Fitting a nanobody to a GCN5 family acetyltransferase

How does one small protein grip a surface that mixes strand backbone, aromatic rings and charged side chains? Polar groups need partners when they lose water, while rings need a matching shape. This site on a GCN5 family acetyltransferase from Gammaproteobacteria poses both problems, across a strand and a neighboring helix. All structures and outcomes here are computed predictions, and real binding may differ.

The target: MKVHFFEDNQDVPLVLDVLRQLRPQYDRGALQAQITKQMAQGYQVVYVKSGDQVMGVAGFVVSEKLAWGKAIYVDDLVTAEQHRSKGVGECLIDWLKAYAKAQGCKQLHLDSGVQRFAAHKFYLREGFHIASHHFSMTEIK

The starting nanobody: QLQLVESGGGLVQAGGSMRLSCAASRNVYQVFVGWHRQAPGKQRELVAKIIFRVPDYADSVKGRFTISRDNTKNTVYLQMNSLKVEDTAVYYCAAFDLNTAEDYWGQGTQVTVSS

In silico complex, binder last:
């Protein structure tokens, strides 16, 4: 398994299809357009490849925050359903930790929905701790 | 394995410009490639690095140096403008592959900035 940066090549449809498992509101074209817009503003996408298969995808931002200093926030993390329990998530997290170190980031952050118990177990095993409550206001009136 | 060969160093007057080249034996757009320098009696320091489309610079060279690459030639460049005497050092090309955790280093090229 190797981690690659997402770019305009033959892997694009496969990467988009794996991301759609997490973000099913997008079709391929809409997702690609949205990712392109976000990448112009610092969003980065990497994926795990083995042979001709894309097994998992991570989308993240390197930024500076008063609370965290220079840090990576992982906005999107998904393992393809057919490739679960093969160490793909660990591969992505290990790569992100190494990338964070190489970029001078002191911290790595993400949020996981309160109902995602398997994901929570995975993140705790990977060395994350539960740091704060996430509060959302999903409609501004 | 990955081989790195630097070129383009030499003597230049302060305020001048110089471009260093690092030729890689294979495609390196998916690995970190960067320039380090070591002045006499000082520790080696990172000057600039690039992975994919993301460059990064030491504060001492921001605005004066530009890292870029030509993936068709497997070559990474360091354009050095507004050179100062304190930029005098041996400049090393280095690569780091996050997938393997392997470091690779060139032999270095001397840059000398005269007043």
């Amino acid at each position: 398994m190797k981690v690659h940066f997402f770019e305009d090549n033959q892997d694009v449809p496969l990467v988009l299809d794996v991301l759609r498992q997490l973000r099913p509101q997008y079709d391929r074209g809409a997702l690609q357009a949205q990712i392109t817009k976000q990448m112009a503003q610092g969003y980065q996408v990497v994926y795990v490849k083995s042979g001709d298969q894309v097994m998992g995808v991570a989308g993240f931002v390197v930024s500076e925050k008063l609370a965290w200093g220079k840090a990576i926030y992982v906005d999107d993390l998904v393992t393809a359903e057919q490739h679960r329990s093969k160490g793909v998530g660990e591969c992505l997290i290990d790569w992100l930790k190494a990338y964070a170190k190489a970029q001078g980031c002191k911290q790595l952050h993400l949020d996981s929905g309160v109902q995602r118990f398997a994901a929570h177990k995975f993140y705790l095993r990977e060395g994350f701790h539960i740091a704060s409550h996430h509060f959302s206001m999903t409609e501004i009136k | 394995q990955l081989q790195l060969v630097e070129s383009g160093g030499g003597l230049v007057q302060a305020g001048g410009s110089m471009r260093l080249s690092c030729a890689a034996s294979r495609n390196v757009y998916q690995v970190f490639v960067g320039w380090h320098r070591q002045a006499p009696g000082k520790q080696r320091e990172l000057v600039a690095k690039i992975i994919f489309r993301v460059p990064d610079y030491a504060d001492s060279v921001k605005g004066r140096f530009t890292i870029s690459r030509d993936n068709t030639k497997n070559t990474v460049y360091l354009q050095m403008n507004s050179l100062k005497v304190e930029d005098t050092a041996v400049y090393y090309c280095a690569a780091f592959d996050l997938n393997t955790a392997e470091d690779y280093w060139g032999q270095g090229t001397q840059v000398t900035v005269s007043s």

Numbering runs sequentially along each chain, with no antibody scheme. Substitutions are always in the binder, and each mutant is made from and compared with the running best, initially the starting nanobody.

The first mutant combines Q30D and N99D. Q30, in CDR1, hydrogen-bonds to the target's F5 backbone and E7, and N99, in CDR3, to its V3 backbone. The pair ranks far lower, with no reliable pose. Aspartate lacks an amide's hydrogen-bond donor, which could matter at either position.

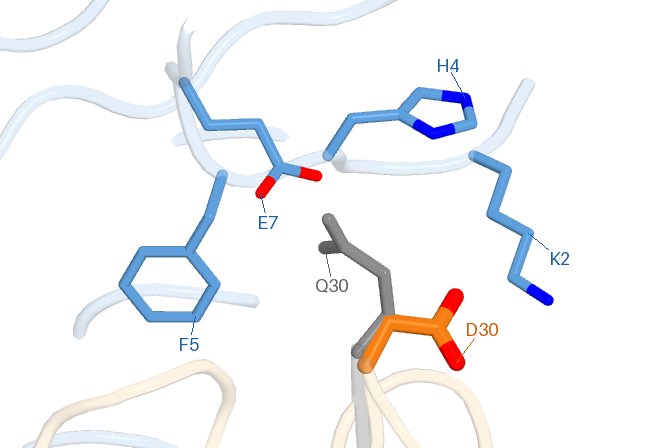
Q30D near target K2, H4, F5 and E7, with the old side chain gray, the new orange and target residues blue. Here and below, any dashes link polar atoms that lie close in one sampled model; the description keeps to bonds found in a majority of the models.

Y29R replaces a CDR1 ring resting on target E7, while K49H replaces a CDR2 lysine bonded to the backbone of target A102. The ranking hardly moves, and neither is kept. Arginine forms a salt bridge with E7 and histidine bonds to target Q103, perhaps an even trade.

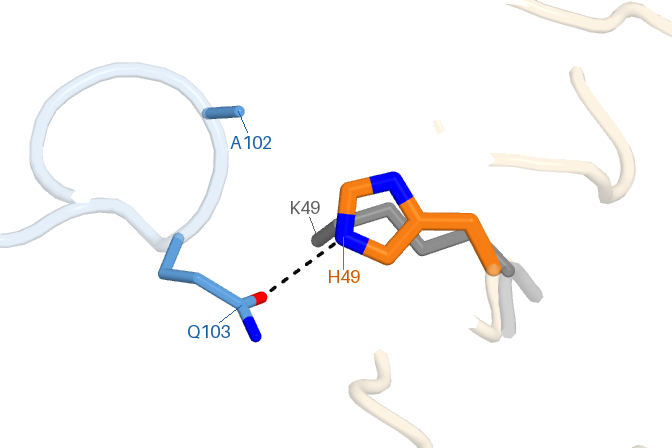
K49H beside target A102 and Q103.

K49W changes that same lysine, together with I51F, whose isoleucine lies against target F5 and Y99. The calculation strongly disfavors this mutant and cannot place it confidently. The larger rings may crowd the helix.

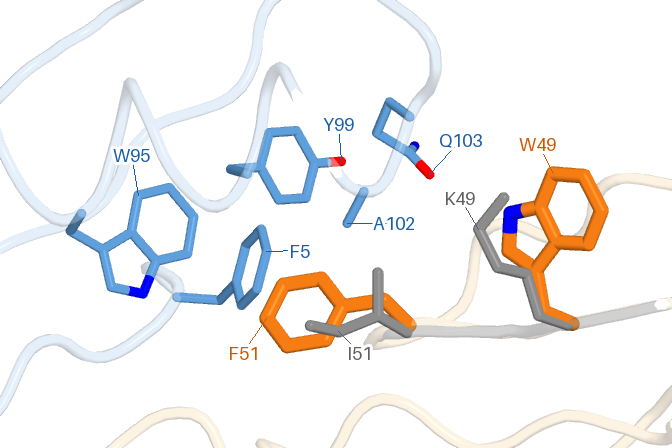
I51F and K49W laid onto the earlier pose, with target F5, W95, Y99, A102 and Q103.

Q30N shortens the amide that reaches target F5 and E7, and L98P replaces a CDR3 leucine touching target W95, A98 and Y99. Together they are predicted to boost binding and become the running best. N30 keeps the F5 backbone bond and adds a hydrogen bond to target H4, while the binder's P98 and F32 meet W95. A better-fitting amide or a stiffer loop could be responsible.

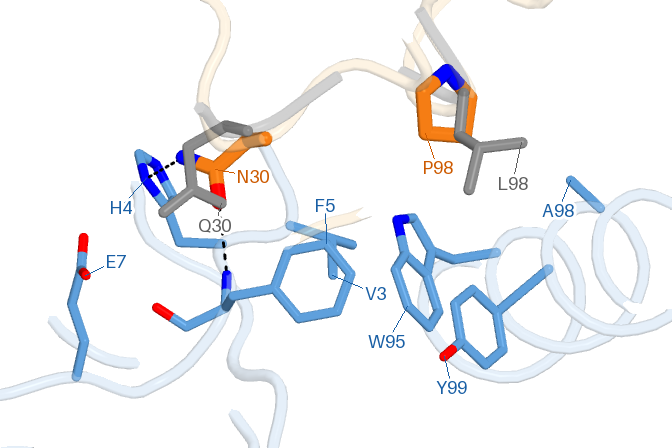
Q30N and L98P with target H4, F5, E7, W95, A98 and Y99.

Y29H alters the ring on target E7, and I51Y the isoleucine now touching target Y99 and A102. The result is far inferior by the score, and its placement is uncertain. Position 51 may lack room for a ring, though histidine could also be the cause.

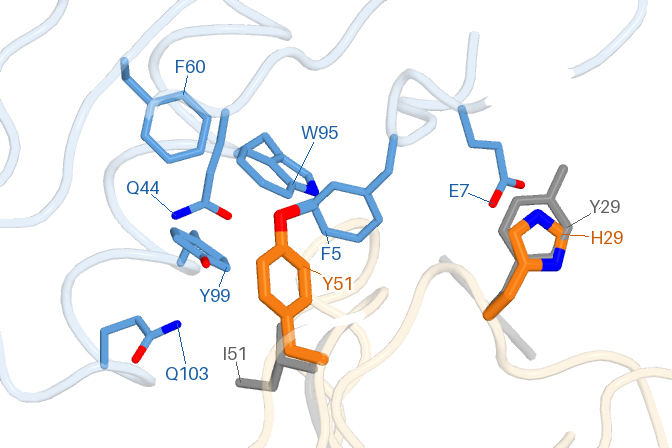
I51Y and Y29H near target F5, E7, W95 and Y99.

Y29E and P98G replace the residues contacting target E7 and W95, respectively. This mutant ranks much lower and yields no dependable complex. Glutamate may repel E7, and glycine may loosen CDR3.

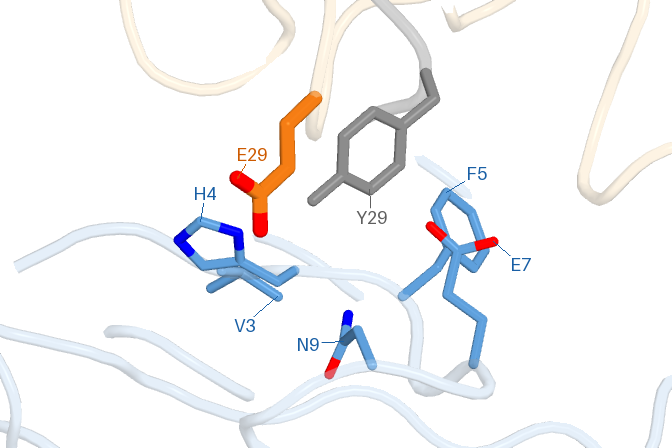
Y29E laid onto the earlier pose, near target F5, E7 and N9.

F52A removes a CDR2 ring that sits against target F5 and E7. The calculation favors it, so it is carried forward. Alanine still touches F5, suggesting that the ring was more bulk than this spot needs.

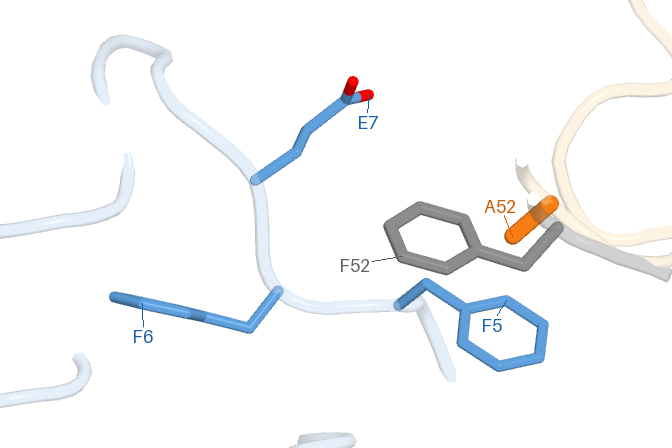
F52A beside target F5, F6 and E7.

Y29N exchanges the ring on target E7 for a small amide. It is predicted to diminish binding sharply. Asparagine does hydrogen-bond to E7, but a long or broad side chain may cover that glutamate better, which would also fit the earlier arginine.

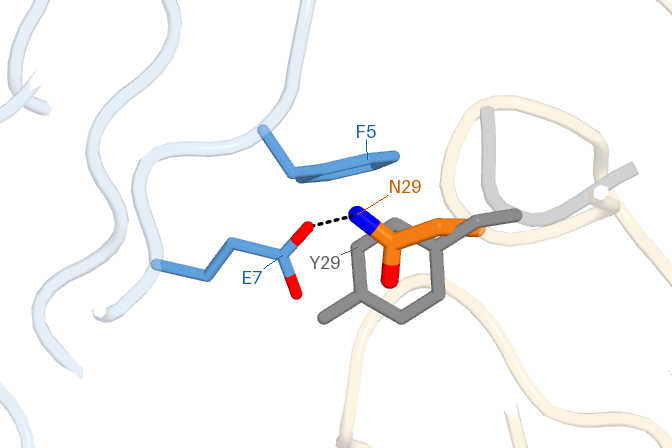
Y29N with target F5 and E7.

N99R replaces the asparagine that touches target K2 and bonds to the V3 backbone. It ranks far lower, without a trustworthy pose. Arginine is probably too long for that bond, and it brings positive charge toward K2.

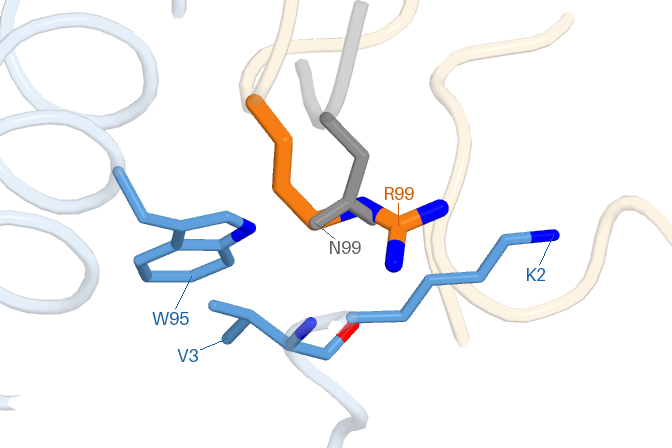
N99R laid onto the earlier pose, with target K2, V3 and W95.

P98L restores leucine where proline meets target W95, and N99D puts an acid in place of the amide bonded to target V3. The pair is heavily disfavored by the calculation. Leucine regains its helix contacts and aspartate forms a salt bridge with target K2, but the V3 bond and binder F32's contact with W95 disappear. Those losses may outweigh the gains.

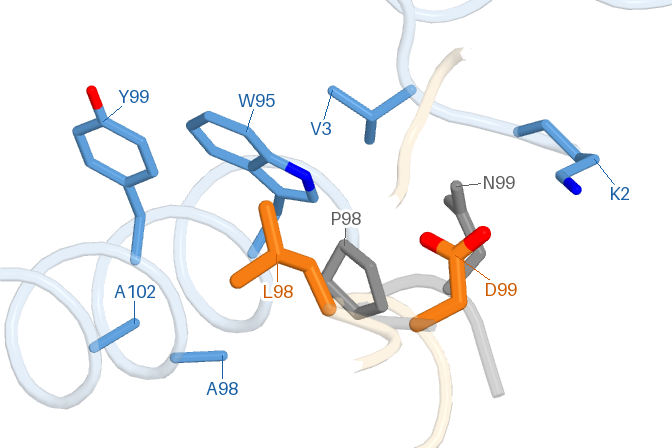
N99D and P98L with target K2, V3, W95, A98 and Y99.

N30S shortens the residue bonded to target H4 and F5, while R53K changes a CDR2 arginine salt-bridged to target E7. By the score this is far inferior, and no clear pose emerges. Either shorter side chain might fail to reach its partner.

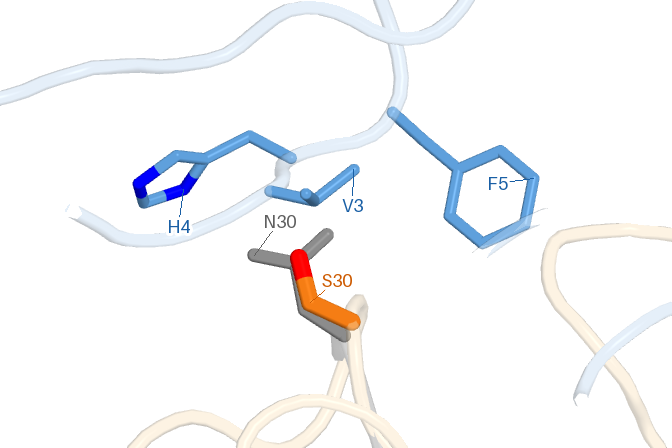
N30S beside target V3, H4 and F5.

F32L replaces a CDR1 ring nestled among target F5, W95, Y99 and A102, and A52W enlarges the alanine on F5. The mutant ranks much lower, with its docking unresolved. Lost packing at 32 and crowding at 52 are both plausible.

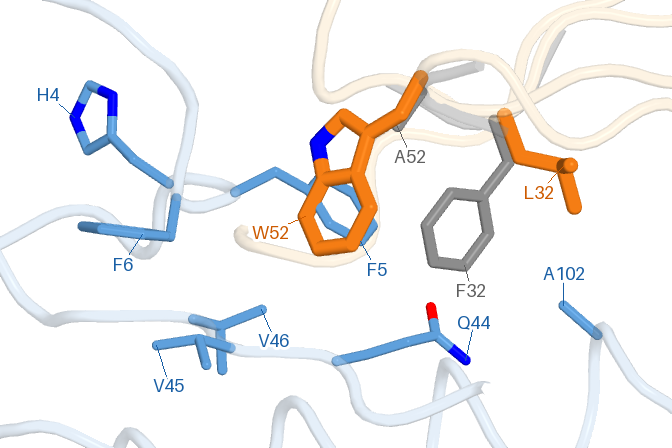
A52W and F32L laid onto the earlier pose, near target F5, F6, Q44 and A102.

N99D now comes alone, changing the amide next to target K2 and V3. It is predicted to diminish binding greatly, leaving no reliable pose. Aspartate has nearly the shape of asparagine, so the missing donor for the V3 backbone is the likely reason.

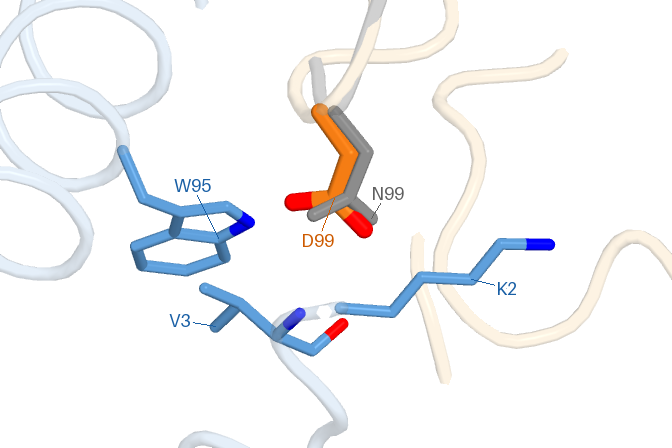
N99D laid onto the earlier pose, with target K2, V3 and W95.

A101K changes a CDR3 alanine with no consistent target contact. It is superior by the score and joins the running best. Lysine reaches target D94 on the helix, and the new salt bridge plausibly supplies the gain.

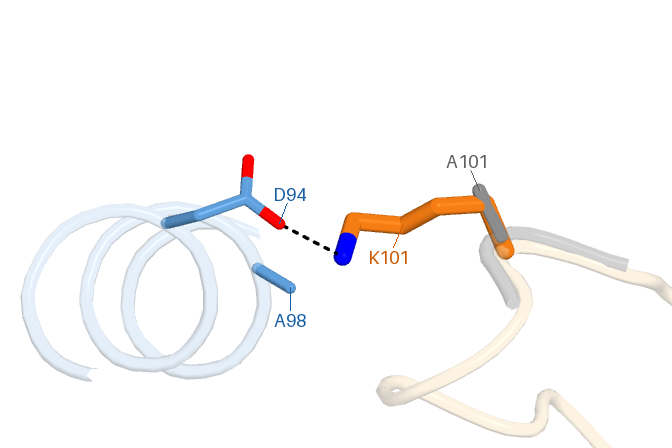
A101K with target D94 and A98.

P55I replaces a CDR2 proline that likewise makes no lasting contact. The calculation strongly favors it, and it is kept. Isoleucine also stays off the target, so direct contact cannot explain this. Elsewhere, binder F32 leaves target W95 and joins K49 in engaging target Q103, while binder F96 meets target A98. Removing proline may let the nanobody settle differently against the helix.

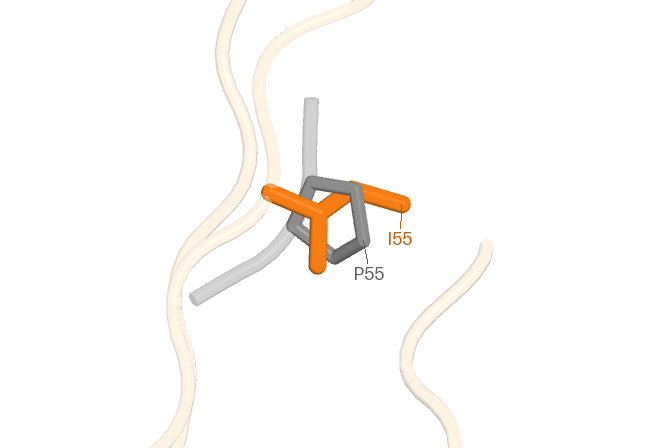
P55I, with no target residue close enough to draw.

P98G removes the ring on target W95, and N99L replaces the amide held against target K2 and V3. This mutant ranks far lower and cannot be positioned with confidence. Leucine's side chain cannot hydrogen-bond, and glycine may add costly flexibility.

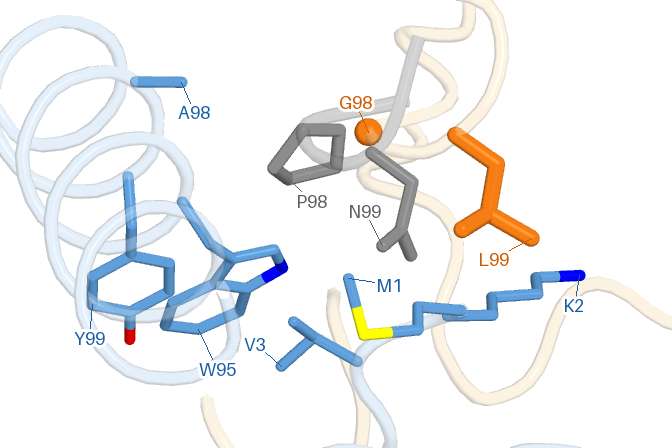
N99L and P98G laid onto the earlier pose, near target K2, V3, W95 and Y99.

A52Y puts a ring where alanine touches target F5. It is inferior by the score. Tyrosine keeps that contact and bonds to the backbone of target F6, but binder N30 no longer rests on target H4. The bulk may nudge CDR1 out of position.

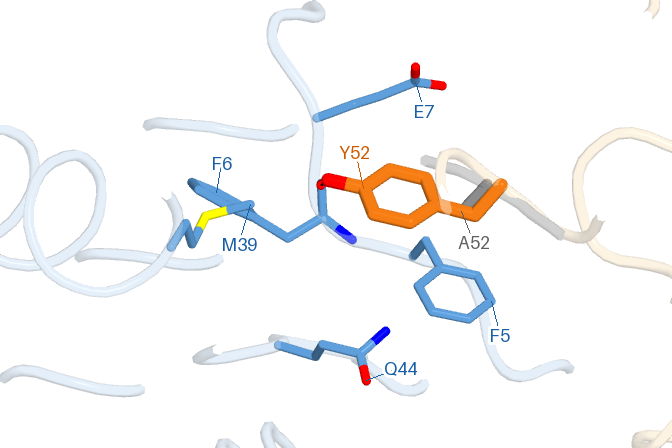
A52Y with target F5, F6, E7, M39 and Q44.

N30L and N99I put hydrocarbons in place of the amides bonded to the target's F5 and V3 backbone. They are predicted to diminish binding severely, and the pose becomes uncertain, probably because neither side chain can satisfy the strand's polar groups.

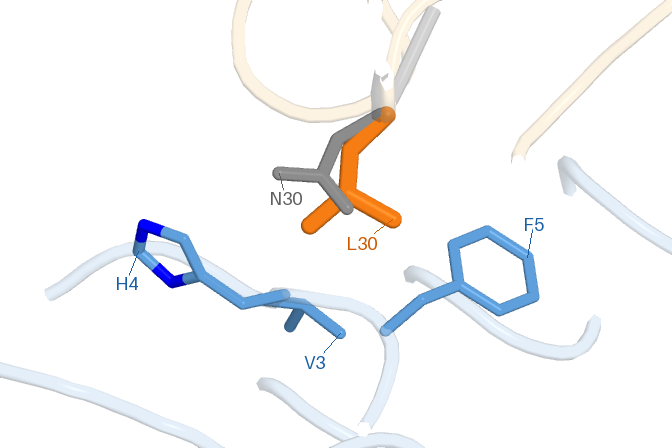
N30L laid onto the earlier pose, with target V3, H4 and F5.

The overall best carries Q30N, F52A, P55I, L98P and A101K. It ranks far higher than the start and has a confidently predicted interface.

Its sequence: QLQLVESGGGLVQAGGSMRLSCAASRNVYNVFVGWHRQAPGKQRELVAKIIARVIDYADSVKGRFTISRDNTKNTVYLQMNSLKVEDTAVYYCAAFDPNTKEDYWGQGTQVTVSS

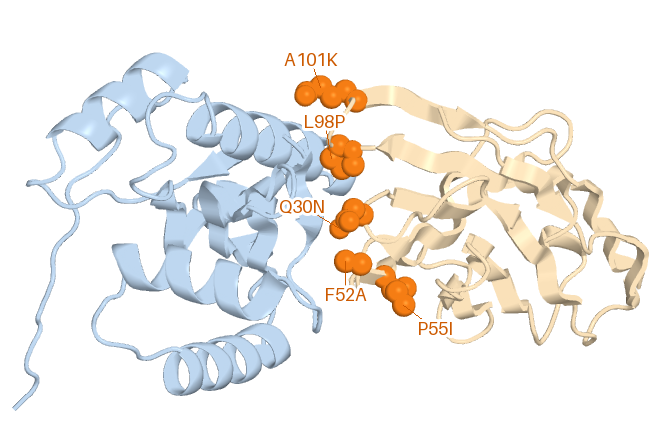
The final complex, with the target pale blue, the binder pale orange and side chains that differ from the start as orange spheres.

The predictions favor a binder that meets this target's strand with short, neutral amides: N30 for the backbone of target F5 and N99 for that of V3. The evidence is clearest at 99, where either an acid or an arginine alone is very costly. Against the target's helix and F5, they favor nonpolar packing from binder F32, I51, F96 and P98, though none of these was varied alone. Binder K49 and D56 add hydrogen bonds to target Q103.

Around that core, the calculation prefers a large side chain at binder position 29, a small one at 52, isoleucine over proline at 55, and lysine at 101. In the final model that lysine lies against target A98, so its salt bridge to D94 may not be essential. The things to avoid are rings at 52, probably rings at 51 and glycine at 98, and giving up a backbone hydrogen bond, even in exchange for a salt bridge.